# Changing a minibinder against a bacterial M81 family metallopeptidase

Target sequence: MRIFTALLGTETNTFSPFLTGFANFEQTYLVRGGAHGDQPFSFAVPLIRWRDLASARGWQVVESLAAFAMPAGKTLRHVYERYRDEILGDLRAALPVDAVLLMLHGAMVAQGYDDCEGHLVERVRDIVGAGVPIGVELDLHCHVTPRLIANADAVITFKQPIRRSARKSCSRWLPGPPSTR

Starting minibinder, 64 residues: KVIILIDVDYDEDGRLVANITIITPDDVIEFEIEEDGDDSDSDAIRDVATKLMIEIIEKFKEAR

A model of the two together, with the target as the first chain:
């Protein structure tokens, strides 16, 4: 099997006036193909483990962009679009692939993109078609949106156990913009 | 479509216990696993998630 992996995420604080730019990703975590394990970062650990598990099975792994930024305001439109286009360009160049595995946060908002995770996965589906499985792992305190569900084959997310009485307020199946995480 | 929810807690002995809910179009499957390692944080939980993702993707390819 030949799998394609990428990471793009941040936890957007829509109340912050300090927008997320290129420097935010460069200062937190930004690596490109073949270098995912060179700078260990806790959010990137799933990518490293996916690579190792795939390699143990004799699978080929195509590593694309892995980019994460610490929480700040909305990501600038051109910054999100640049990283998105890099991932999509790498995916097109990697075809054919047998699967796409994405590590996304689940709370990323950019100017003009209220649901970066759903938008990215929709673009990936457009490239690979219906026959290629797309797996997405999200982080804590995220919402699984209808766009994400419609375009992914497997979504792994973490349930936040606050209290039993608060479980009805869990929005894992109700779409909406994430307010904060 | 497969959605996996992982709810993590600790037992009386401090061992990590993960309650896993697998939601498919046809069924909802719930089960519990105990980590046999000494991990006590979110990294152990992510390890379970990454293994499950690889197994799910492998099964999707086998079913085609």
């Amino acid at each position: 099997m030949r799998i394609f992996t990428a990471l793009l995420g941040t936890e957007t604080n829509t109340f912050s006036p300090f927008l997320t730019g290129f420097a935010n990703f460069e200062q937190t975590y930004l690596v490109r193909g073949g270098a995912h394990g060179d700078q260990p970062f806790s959010f990137a650990v799933p990518l490293i483990r996916w690579r190792d598990l795939a390699s143990a099975r004799g699978w080929q792994v195509v590593e694309s962009l892995a980019a994460f930024a610490m929480p700040a305001g909305k990501t600038l439109r051109h910054v999100y679009e640049r990283y998105r286009d890099e991932i999509l360009g790498d995916l097109r160049a990697a075809l054919p692939v047998d699967a796409v595995l994405l590590m996304l946060h689940g709370a990323m908002v950019a100017q003009g993109y209220d649901d970066c995770e759903g938008h990215l996965v929709e673009r990936v589906r457009d490239i690979v078609g219906a026959g290629v499985p797309i797996g997405v792992e999200l982080d804590l305190h995220c919402h699984v949106t209808p766009r994400l569900i419609a375009n992914a084959d497997a979504v792994i997310t973490f349930k936040q156990p606050i209290r039993r009485s608060a479980r009805k307020s869990c929005s894992r199946w109700l779409p909406g913009p994430p307010s904060t995480r | 479509k497969v959605i996996i929810l992982i709810d993590v807690d600790y037992d009386e002995d401090g061992r990590l216990v993960a309650n896993i809910t697998i939601i498919t179009p046809d069924d909802v499957i719930e089960f519990e696993i105990e980590e046999d390692g000494d991990d006590s944080d979110s990294d152990a939980i992510r390890d379970v998630a990454t293994k499950l993702m690889i197994e799910i993707i492998e099964k999707f390819k086998e079913a085609r």

All structures and outcomes here are computed predictions, and none has been checked by experiment.

## Design 1: Ile4Leu, Leu5Tyr and Ile45Glu

In the binder's first strand, Ile4 made backbone hydrogen bonds to target Val155 and Thr157 and lay against Ile156, while Leu5 grazed Thr157. Binder Ile45, in the helix, rested on target Phe158.

Following these changes, the binder was predicted to bind less tightly, so the starting sequence remained the current lead. No reliable bound structure emerged. A charge beside Phe158 may have been costly, as may losing strand-friendly isoleucine.

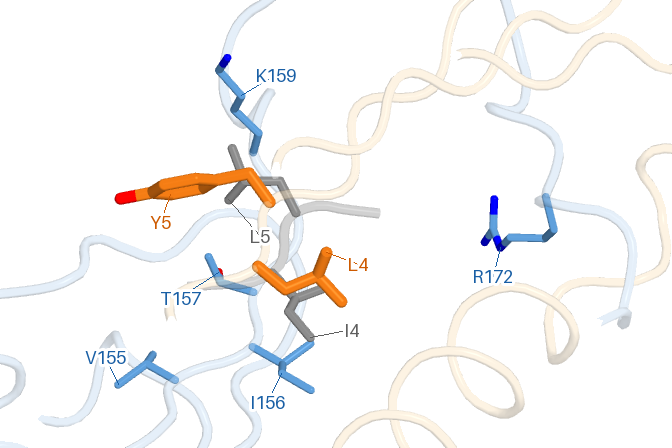
Ile4Leu and Leu5Tyr near target Val155, Ile156 and Thr157, with old side chains gray, new ones orange and target residues blue. These views use one predicted model apiece and draw its polar contacts as dashes; a bond that most other predictions lack is treated as absent in the text.

## Design 2: Asp47Met and Arg64Glu

The binder's helical Asp47 formed a salt bridge with target Arg49, and its terminal Arg64 brushed target Gly131.

When these changes were introduced, predicted binding was essentially unchanged, and they were not kept. The binder shifted, Met47 lay against Arg49, and Glu64 found no lasting partner. Nonpolar contact may have compensated for the salt bridge.

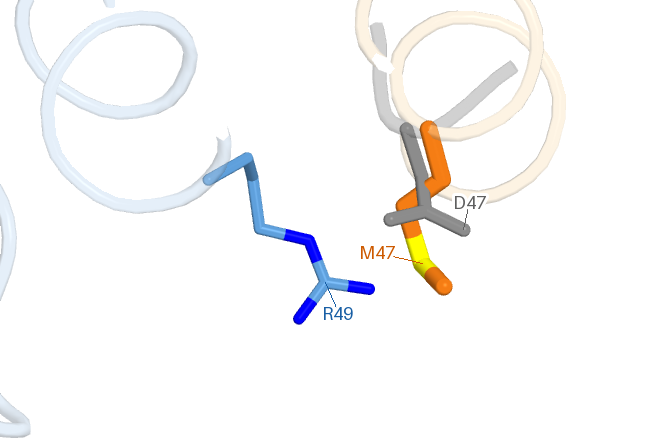
Asp47Met beside target Arg49.

## Design 3: Asp7His and Met53Tyr

Binder Asp7, in the first strand, touched target Lys159 and Pro161. Met53 reached from the helix into a hydrophobic patch of target Trp50, Leu101, Gly135, Val136 and Ile156.

According to the model, the pair greatly decreased binding and was dropped. The binder could not be placed convincingly. A rigid ring may not fit where flexible methionine did, although histidine also removed a negative charge near Lys159.

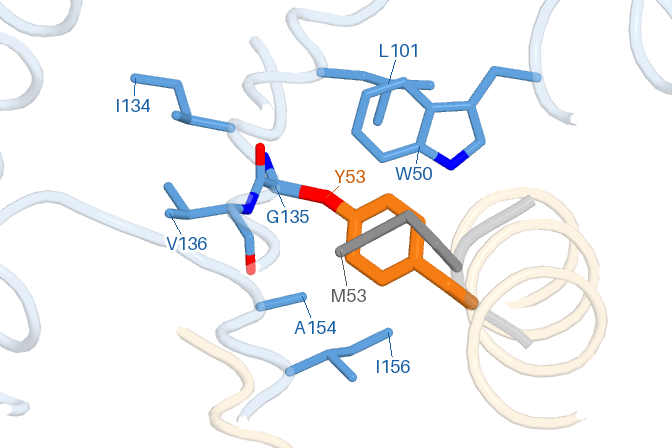
Met53Tyr among target Trp50, Leu101, Val136 and Ile156.

## Design 4: Lys51Pro and Ile57Val

Along the binder's helix, Lys51 contacted target Leu53, and Ile57 lay against target Leu101 and Pro133.

The sequence containing both changes was predicted to bind about as tightly as the current lead, which stayed in place. With the binder repositioned, Pro51 still touched Leu53, Val57 met target Trp59, Ala99 and Pro133, and binder Thr50 gained a hydrogen bond to target Glu137. Proline usually strains a helix, so the new contacts may have offset a cost.

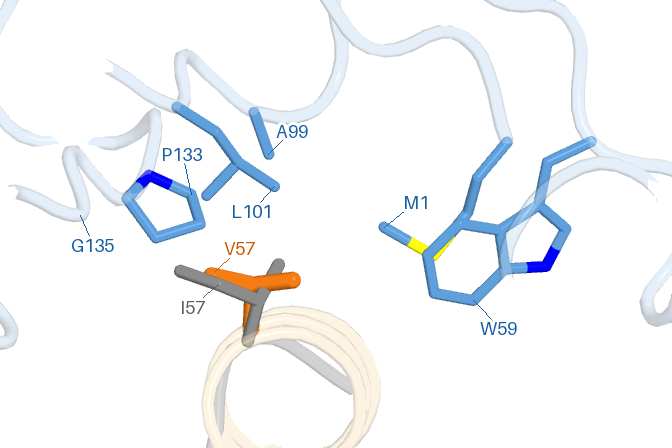
Ile57Val near target Trp59, Ala99, Leu101 and Pro133.

## Design 5: Arg46Tyr, Met53Arg and Glu55Tyr

Binder Arg46 formed a salt bridge with target Asp139 and touched Phe158. Further along the helix, Met53 occupied the hydrophobic patch and Glu55 skimmed target Arg57.

Following these changes, the binder was expected to bind far less tightly, and all were discarded. Modelling gave no dependable complex. Burying arginine in a nonpolar patch was a plausible cause, though the tyrosines could have contributed.

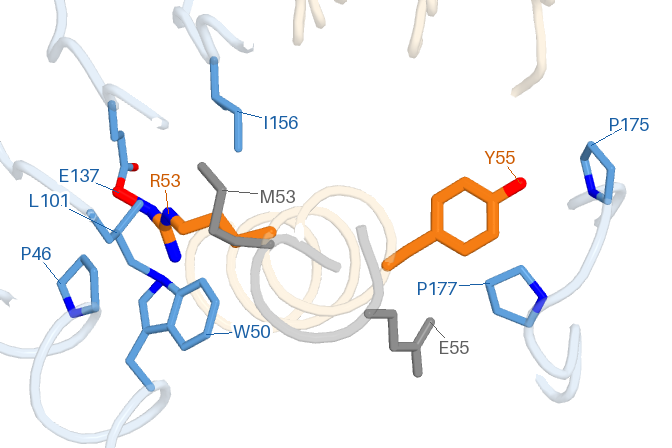
Met53Arg and Glu55Tyr with target Trp50, Leu101, Glu137 and Ile156.

## Design 6: Ile3Phe, Asp7Glu and Asn19Asp

In the binder's first strand, Ile3 touched target Ile149, and Asp7 touched target Lys159 and Pro161. Asn19, in the second strand, had no consistent target contact.

With these changes introduced, predicted binding improved, and this design became the current lead. Phe3 spread across target Ile149, Ala152, Asp153 and Val155. Glu7 formed a salt bridge with Lys159, which Asp19 also approached.

The strand pairing slid by two residues, so binder Ile4 now bonded to the backbone of target Asp153 and Val155, and Ile6 to Val155 and Thr157. A broad ring at one end and complementary charge at the other probably suited this alignment, but their contributions could not be separated.

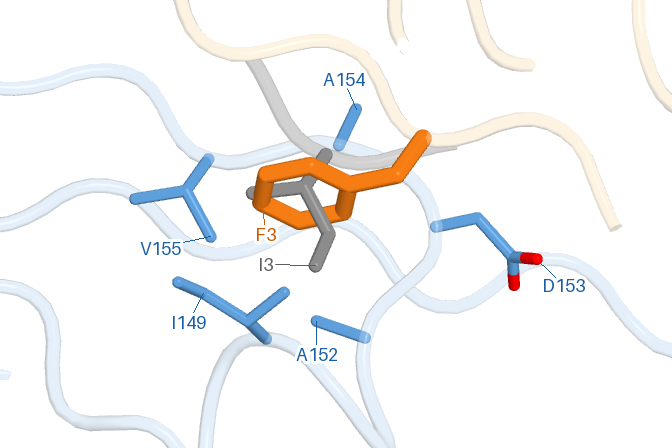
Ile3Phe near target Ile149, Ala152, Asp153 and Val155, with the old binder laid onto the new pose.

## Design 7: Ile45Leu and Lys51Val

On the binder's helix, Ile45 rested on target Phe158, while Lys51 now only grazed target Leu53.

According to the model, these changes decreased binding, and neither was retained. Leu45 still met Phe158, Val51 settled against Leu53, and binder Thr50 gained a hydrogen bond to target Glu137. These contacts did not explain the decline.

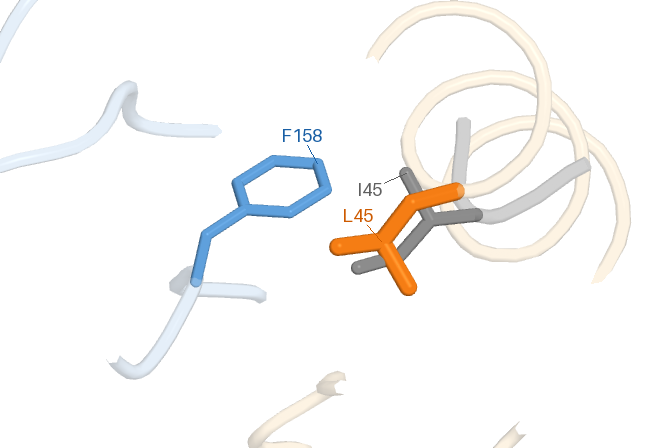
Ile45Leu beside target Phe158.

## Design 8: Ile4Lys and Asp13Ile

Binder Ile4 paired through its backbone with target Asp153 and Val155. Asp13 sat in a binder loop without a regular partner.

The sequence containing these changes bound more loosely in the prediction and was set aside. Although the binder moved, Lys4 kept the pairing and touched target Ala154, while Ile13 stayed clear of the target. Isoleucine's stronger preference for strands may have mattered at position 4.

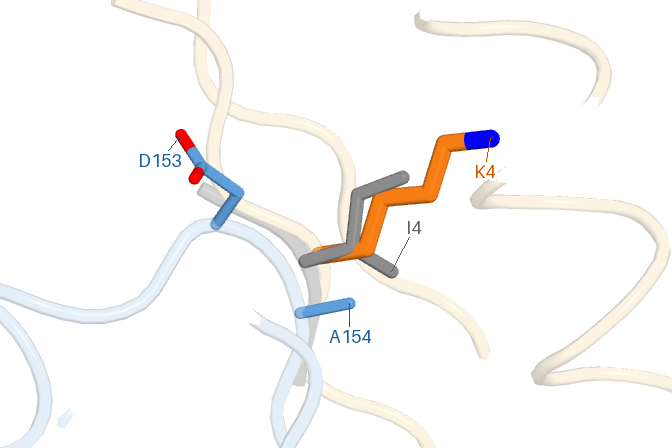
Ile4Lys beside target Asp153 and Ala154.

## Design 9: Ile6Val, Asp47Ala and Ile57Leu

Binder Ile6 paired with target Val155 and Thr157 and lay against Ile156. In the helix, Asp47 formed its salt bridge with target Arg49, and Ile57 contacted target Leu101 and Pro133.

Following these changes, the binder was predicted to bind less tightly, leaving the current lead in place. Leu57 added contact with target Ala99, but Ala47 could offer Arg49 no charge. Val6 paired with Thr157 and Lys159, as in the starting alignment, and binder Phe3 left target Ala152 and Asp153. That slippage may have contributed.

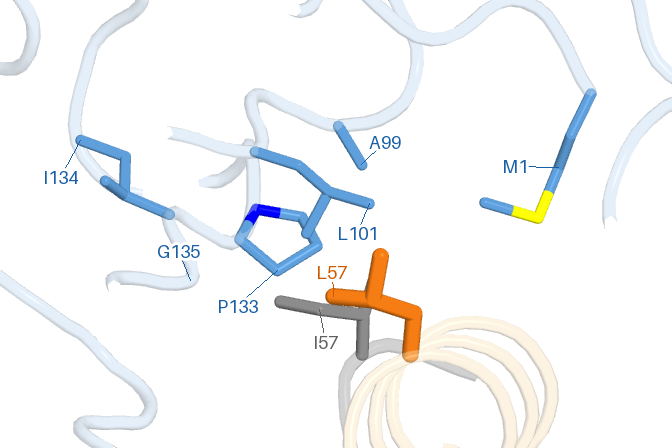
Ile57Leu near target Ala99, Leu101 and Pro133.

## Design 10: Arg46Tyr and Arg64Lys

The binder's helical Arg46 lightly touched target Ser42, Met103, Asp139 and Phe158. Its terminal Arg64 hydrogen-bonded to the backbone of target Gly131.

When the pair was introduced, modelled binding weakened, and it was not adopted. Tyr46 nestled against target Pro46, Met103 and Phe158 and hydrogen-bonded to Asp139. However, Lys64 lost the Gly131 bond, and binder Phe3 moved off target Ile149, Ala152 and Asp153. Losses elsewhere apparently outweighed the local gain.

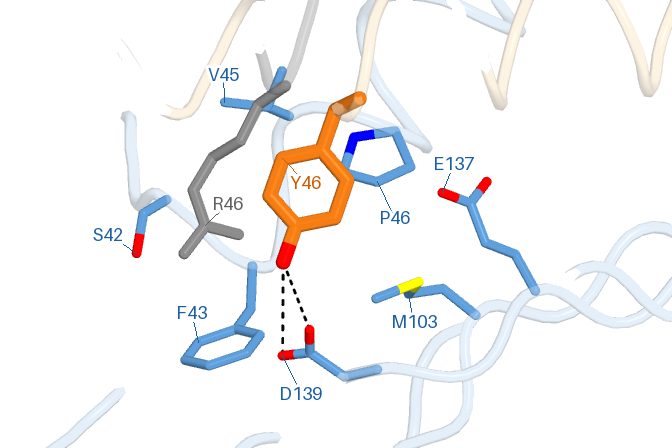
Arg46Tyr near target Pro46, Met103 and Asp139, with the old binder overlaid on the new pose.

## Design 11: Met53Pro and Ile54Val

Binder Met53 filled the hydrophobic patch, and neighboring Ile54 contacted target Trp50, Leu53, Arg57 and Trp59.

According to the model, these changes sharply decreased binding, and both were dropped. No trustworthy binding arrangement was found. Both shortened central side chains, and proline probably also distorted the helix.

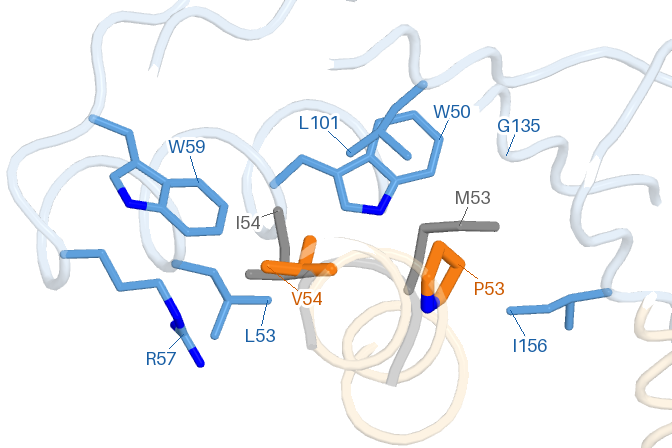
Met53Pro and Ile54Val near target Trp50, Leu53, Trp59 and Leu101.

## Design 12: Glu7Arg and Glu55Met

The binder's strand residue Glu7 touched target Thr157 and formed a salt bridge with Lys159. Helical Glu55 brushed target Arg57.

The sequence containing these changes was predicted to bind more loosely and went no further. Arg7 only skimmed target Lys159 and Pro161, Met55 had no stable contact, and the strand slid back toward its starting alignment. Reversing the charge beside Lys159 probably removed an anchor.

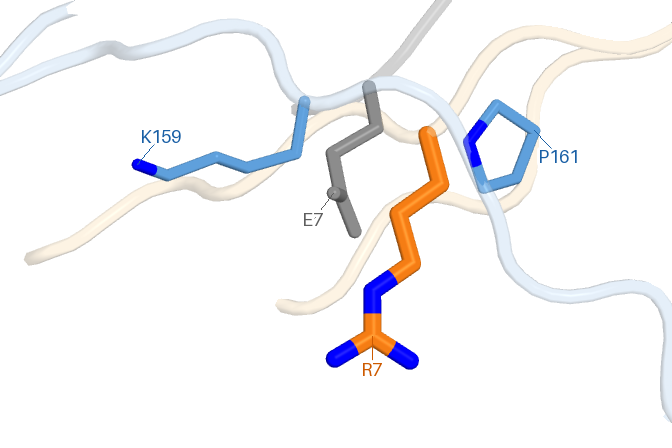
Glu7Arg near target Lys159 and Pro161, with the old binder overlaid on the new pose.

## Design 13: Phe3Glu and Met53Leu

Binder Phe3 covered target Ile149, Ala152, Asp153 and Val155, while Met53 sat in the patch around target Trp50 and Leu101.

Following these changes, the binder was expected to bind much less tightly, and the current lead stood. Glu3 held on to Ile149 alone, whereas Leu53 preserved methionine's contacts and added target Glu137. This pointed toward the lost ring, and the new negative charge near Asp153, though leucine was not tested separately.

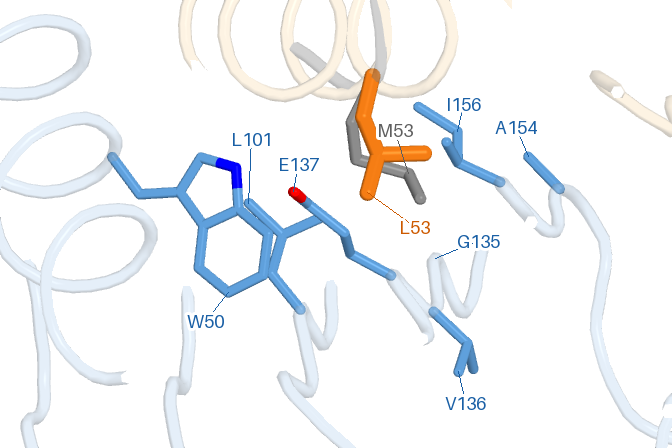
Met53Leu among target Trp50, Leu101, Glu137 and Ile156.

## Design 14: Ile6Gln, Asp9Ala and Arg64Gln

In the binder's first strand, Ile6 lay against target Ile156, and Asp9 touched target Lys159 and Gln160. Terminal Arg64 bonded to target Gly131.

When these changes were introduced, predicted binding weakened, so they were not carried forward. Gln64 preserved the Gly131 bond, but the strand slipped back, bringing Gln6 to target Phe158 and Ala9 to target Arg164. As with valine earlier, replacing Ile6 may have loosened the hold on Ile156.

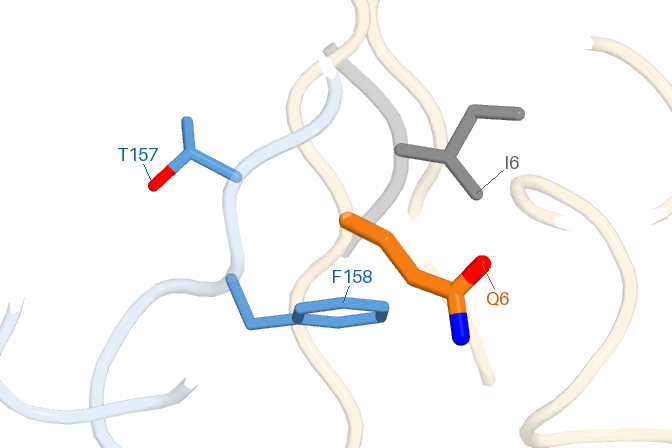
Ile6Gln near target Thr157 and Phe158, with the old binder overlaid on the new pose.

## Design 15: Val8Tyr, Asp9Ala and Glu12Asp

Binder Val8 paired with the backbone of target Thr157 and Lys159 and touched Phe158. Asp9 contacted target Lys159 and Gln160, and the loop residue Glu12 reached target Arg164.

According to the model, this combination decreased binding, and it was left behind. Tyr8 reached target Leu140 but lost the Thr157 bond, while Ala9 met Arg164 and Asp12 lost it. Tyrosine's bulk may have pushed the strand out of alignment.

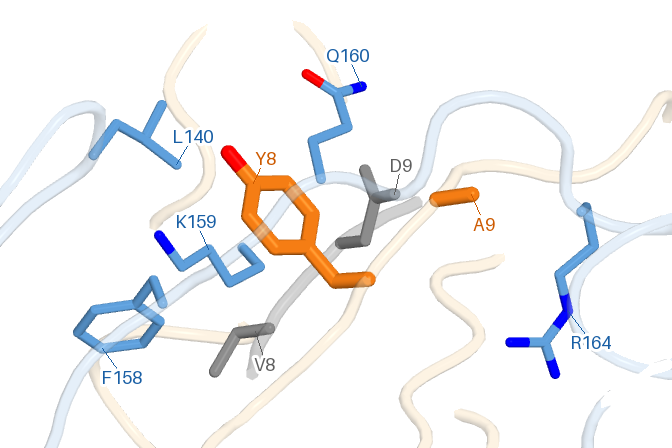
Val8Tyr and Asp9Ala near target Leu140, Phe158, Lys159 and Arg164, with the old binder overlaid on the new pose.

## Design 16: Asp9Ala and Arg46Lys

Binder Asp9 lay beside target Lys159 and Gln160, and helical Arg46 made glancing contacts around target Ser42 and Asp139.

The sequence containing this pair was predicted to bind more tightly and became the current lead. Ala9 stayed against Lys159, and Lys46 settled on target Val45, perhaps fitting better than arginine's broad tip. Binder Lys1 came unfavorably close to target Arg125, evidently a tolerable cost. The result also suggested that Asp9Ala had not, by itself, caused the earlier declines.

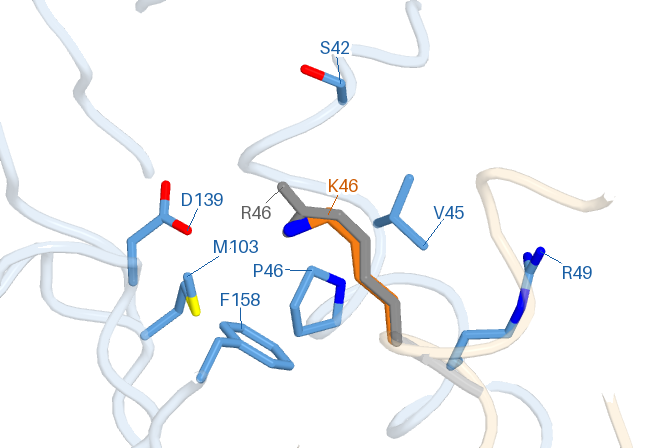
Arg46Lys near target Ser42, Val45 and Asp139.

## Design 17: Lys51Arg and Arg64Gln

The binder's helical Lys51 grazed target Leu53, while terminal Arg64 lay against target Gly131 and hydrogen-bonded to its backbone.

Following these changes, the binder was predicted to bind more tightly, making this the current lead. Arg51 still only brushed Leu53, and Gln64 kept the hydrogen bond. Elsewhere, binder Thr50 gained a backbone hydrogen bond to target Trp50, and binder Lys61 reached target Pro133. The benefit may have come from a better-seated helix.

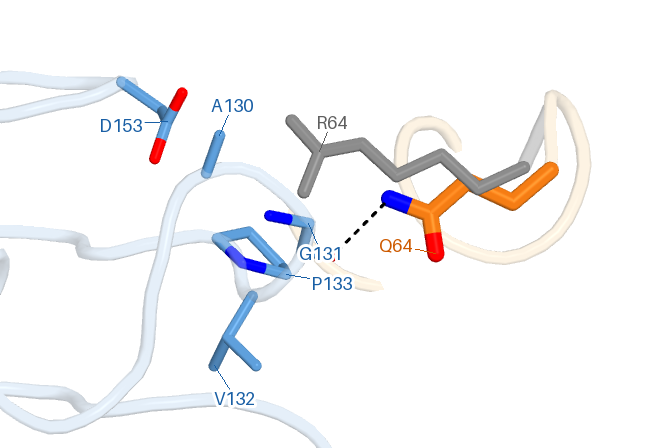
Arg64Gln near target Gly131 and Pro133.

## Design 18: Asp19Asn and Arg51Leu

Binder Asp19, in the second strand, now formed a salt bridge with target Lys159. Helical Arg51 lightly touched target Leu53.

When these changes were introduced, predicted binding weakened greatly, and neither was kept. Asn19 lost Lys159, while Leu51 merely skimmed target Leu53 and Arg57. The binder shifted, breaking its hydrogen bonds to target Ser42 and Trp50. Losing the salt bridge was a likely contributor, although leucine's share remained unknown.

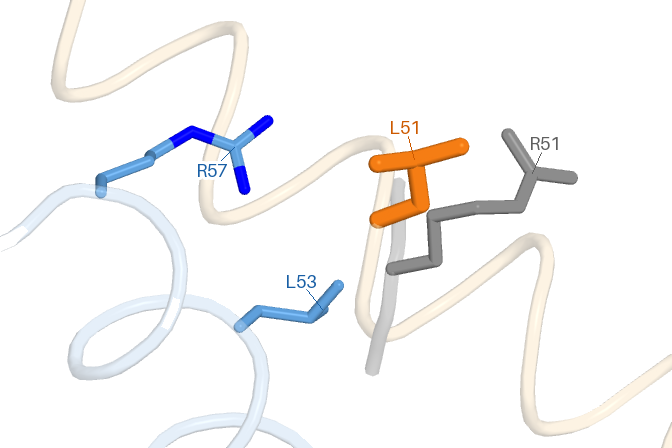
Arg51Leu near target Leu53 and Arg57.

## What the predictions favor

Design 17 was the best overall, with a confidently modelled interface and far better predicted binding than the start. It carried Ile3Phe, Asp7Glu, Asp9Ala, Asn19Asp, Arg46Lys, Lys51Arg and Arg64Gln.

Final sequence: KVFILIEVAYDEDGRLVADITIITPDDVIEFEIEEDGDDSDSDAIKDVATRLMIEIIEKFKEAQ

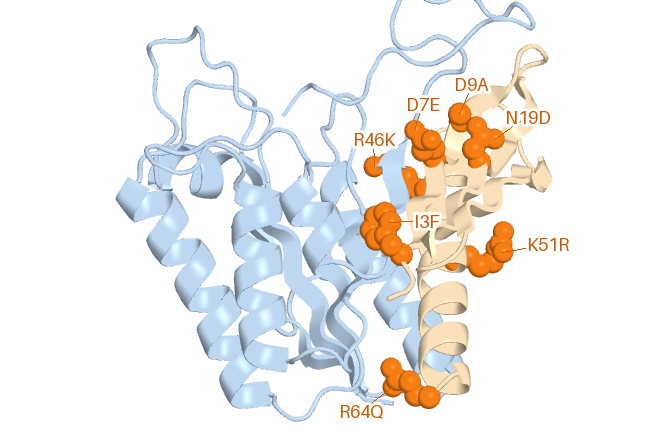
The final complex, with the target pale blue, the binder pale orange and side chains that differ from the start as orange spheres.

The predictions favored a binder strand paired along target Asp153 to Lys159. That meant aromatic Phe3 over target Ile149 and Val155, compact branched side chains at binder Ile4, Ile6 and Val8, and acidic Glu7 and Asp19 facing target Lys159.

On the helix, they favored hydrophobic Met53, Ile54 and Ile57 against the target surface around Trp50, Trp59 and Leu101, with binder Ile45 on target Phe158. Around this core, binder Asp47, Glu58 and Lys61 complemented target Arg49, Arg57 and Asp98, respectively. The best design also had small Ala9, basic Lys46 and Arg51, and Gln64 as a hydrogen-bond donor to target Gly131.

Because changes always came in groups, individual preferences remained inferences. Still, the predictions argued against a ring, charge or proline at binder position 53, an acid at position 3, losing negative charge near target Lys159, and gaining a local contact at the expense of the strand's alignment.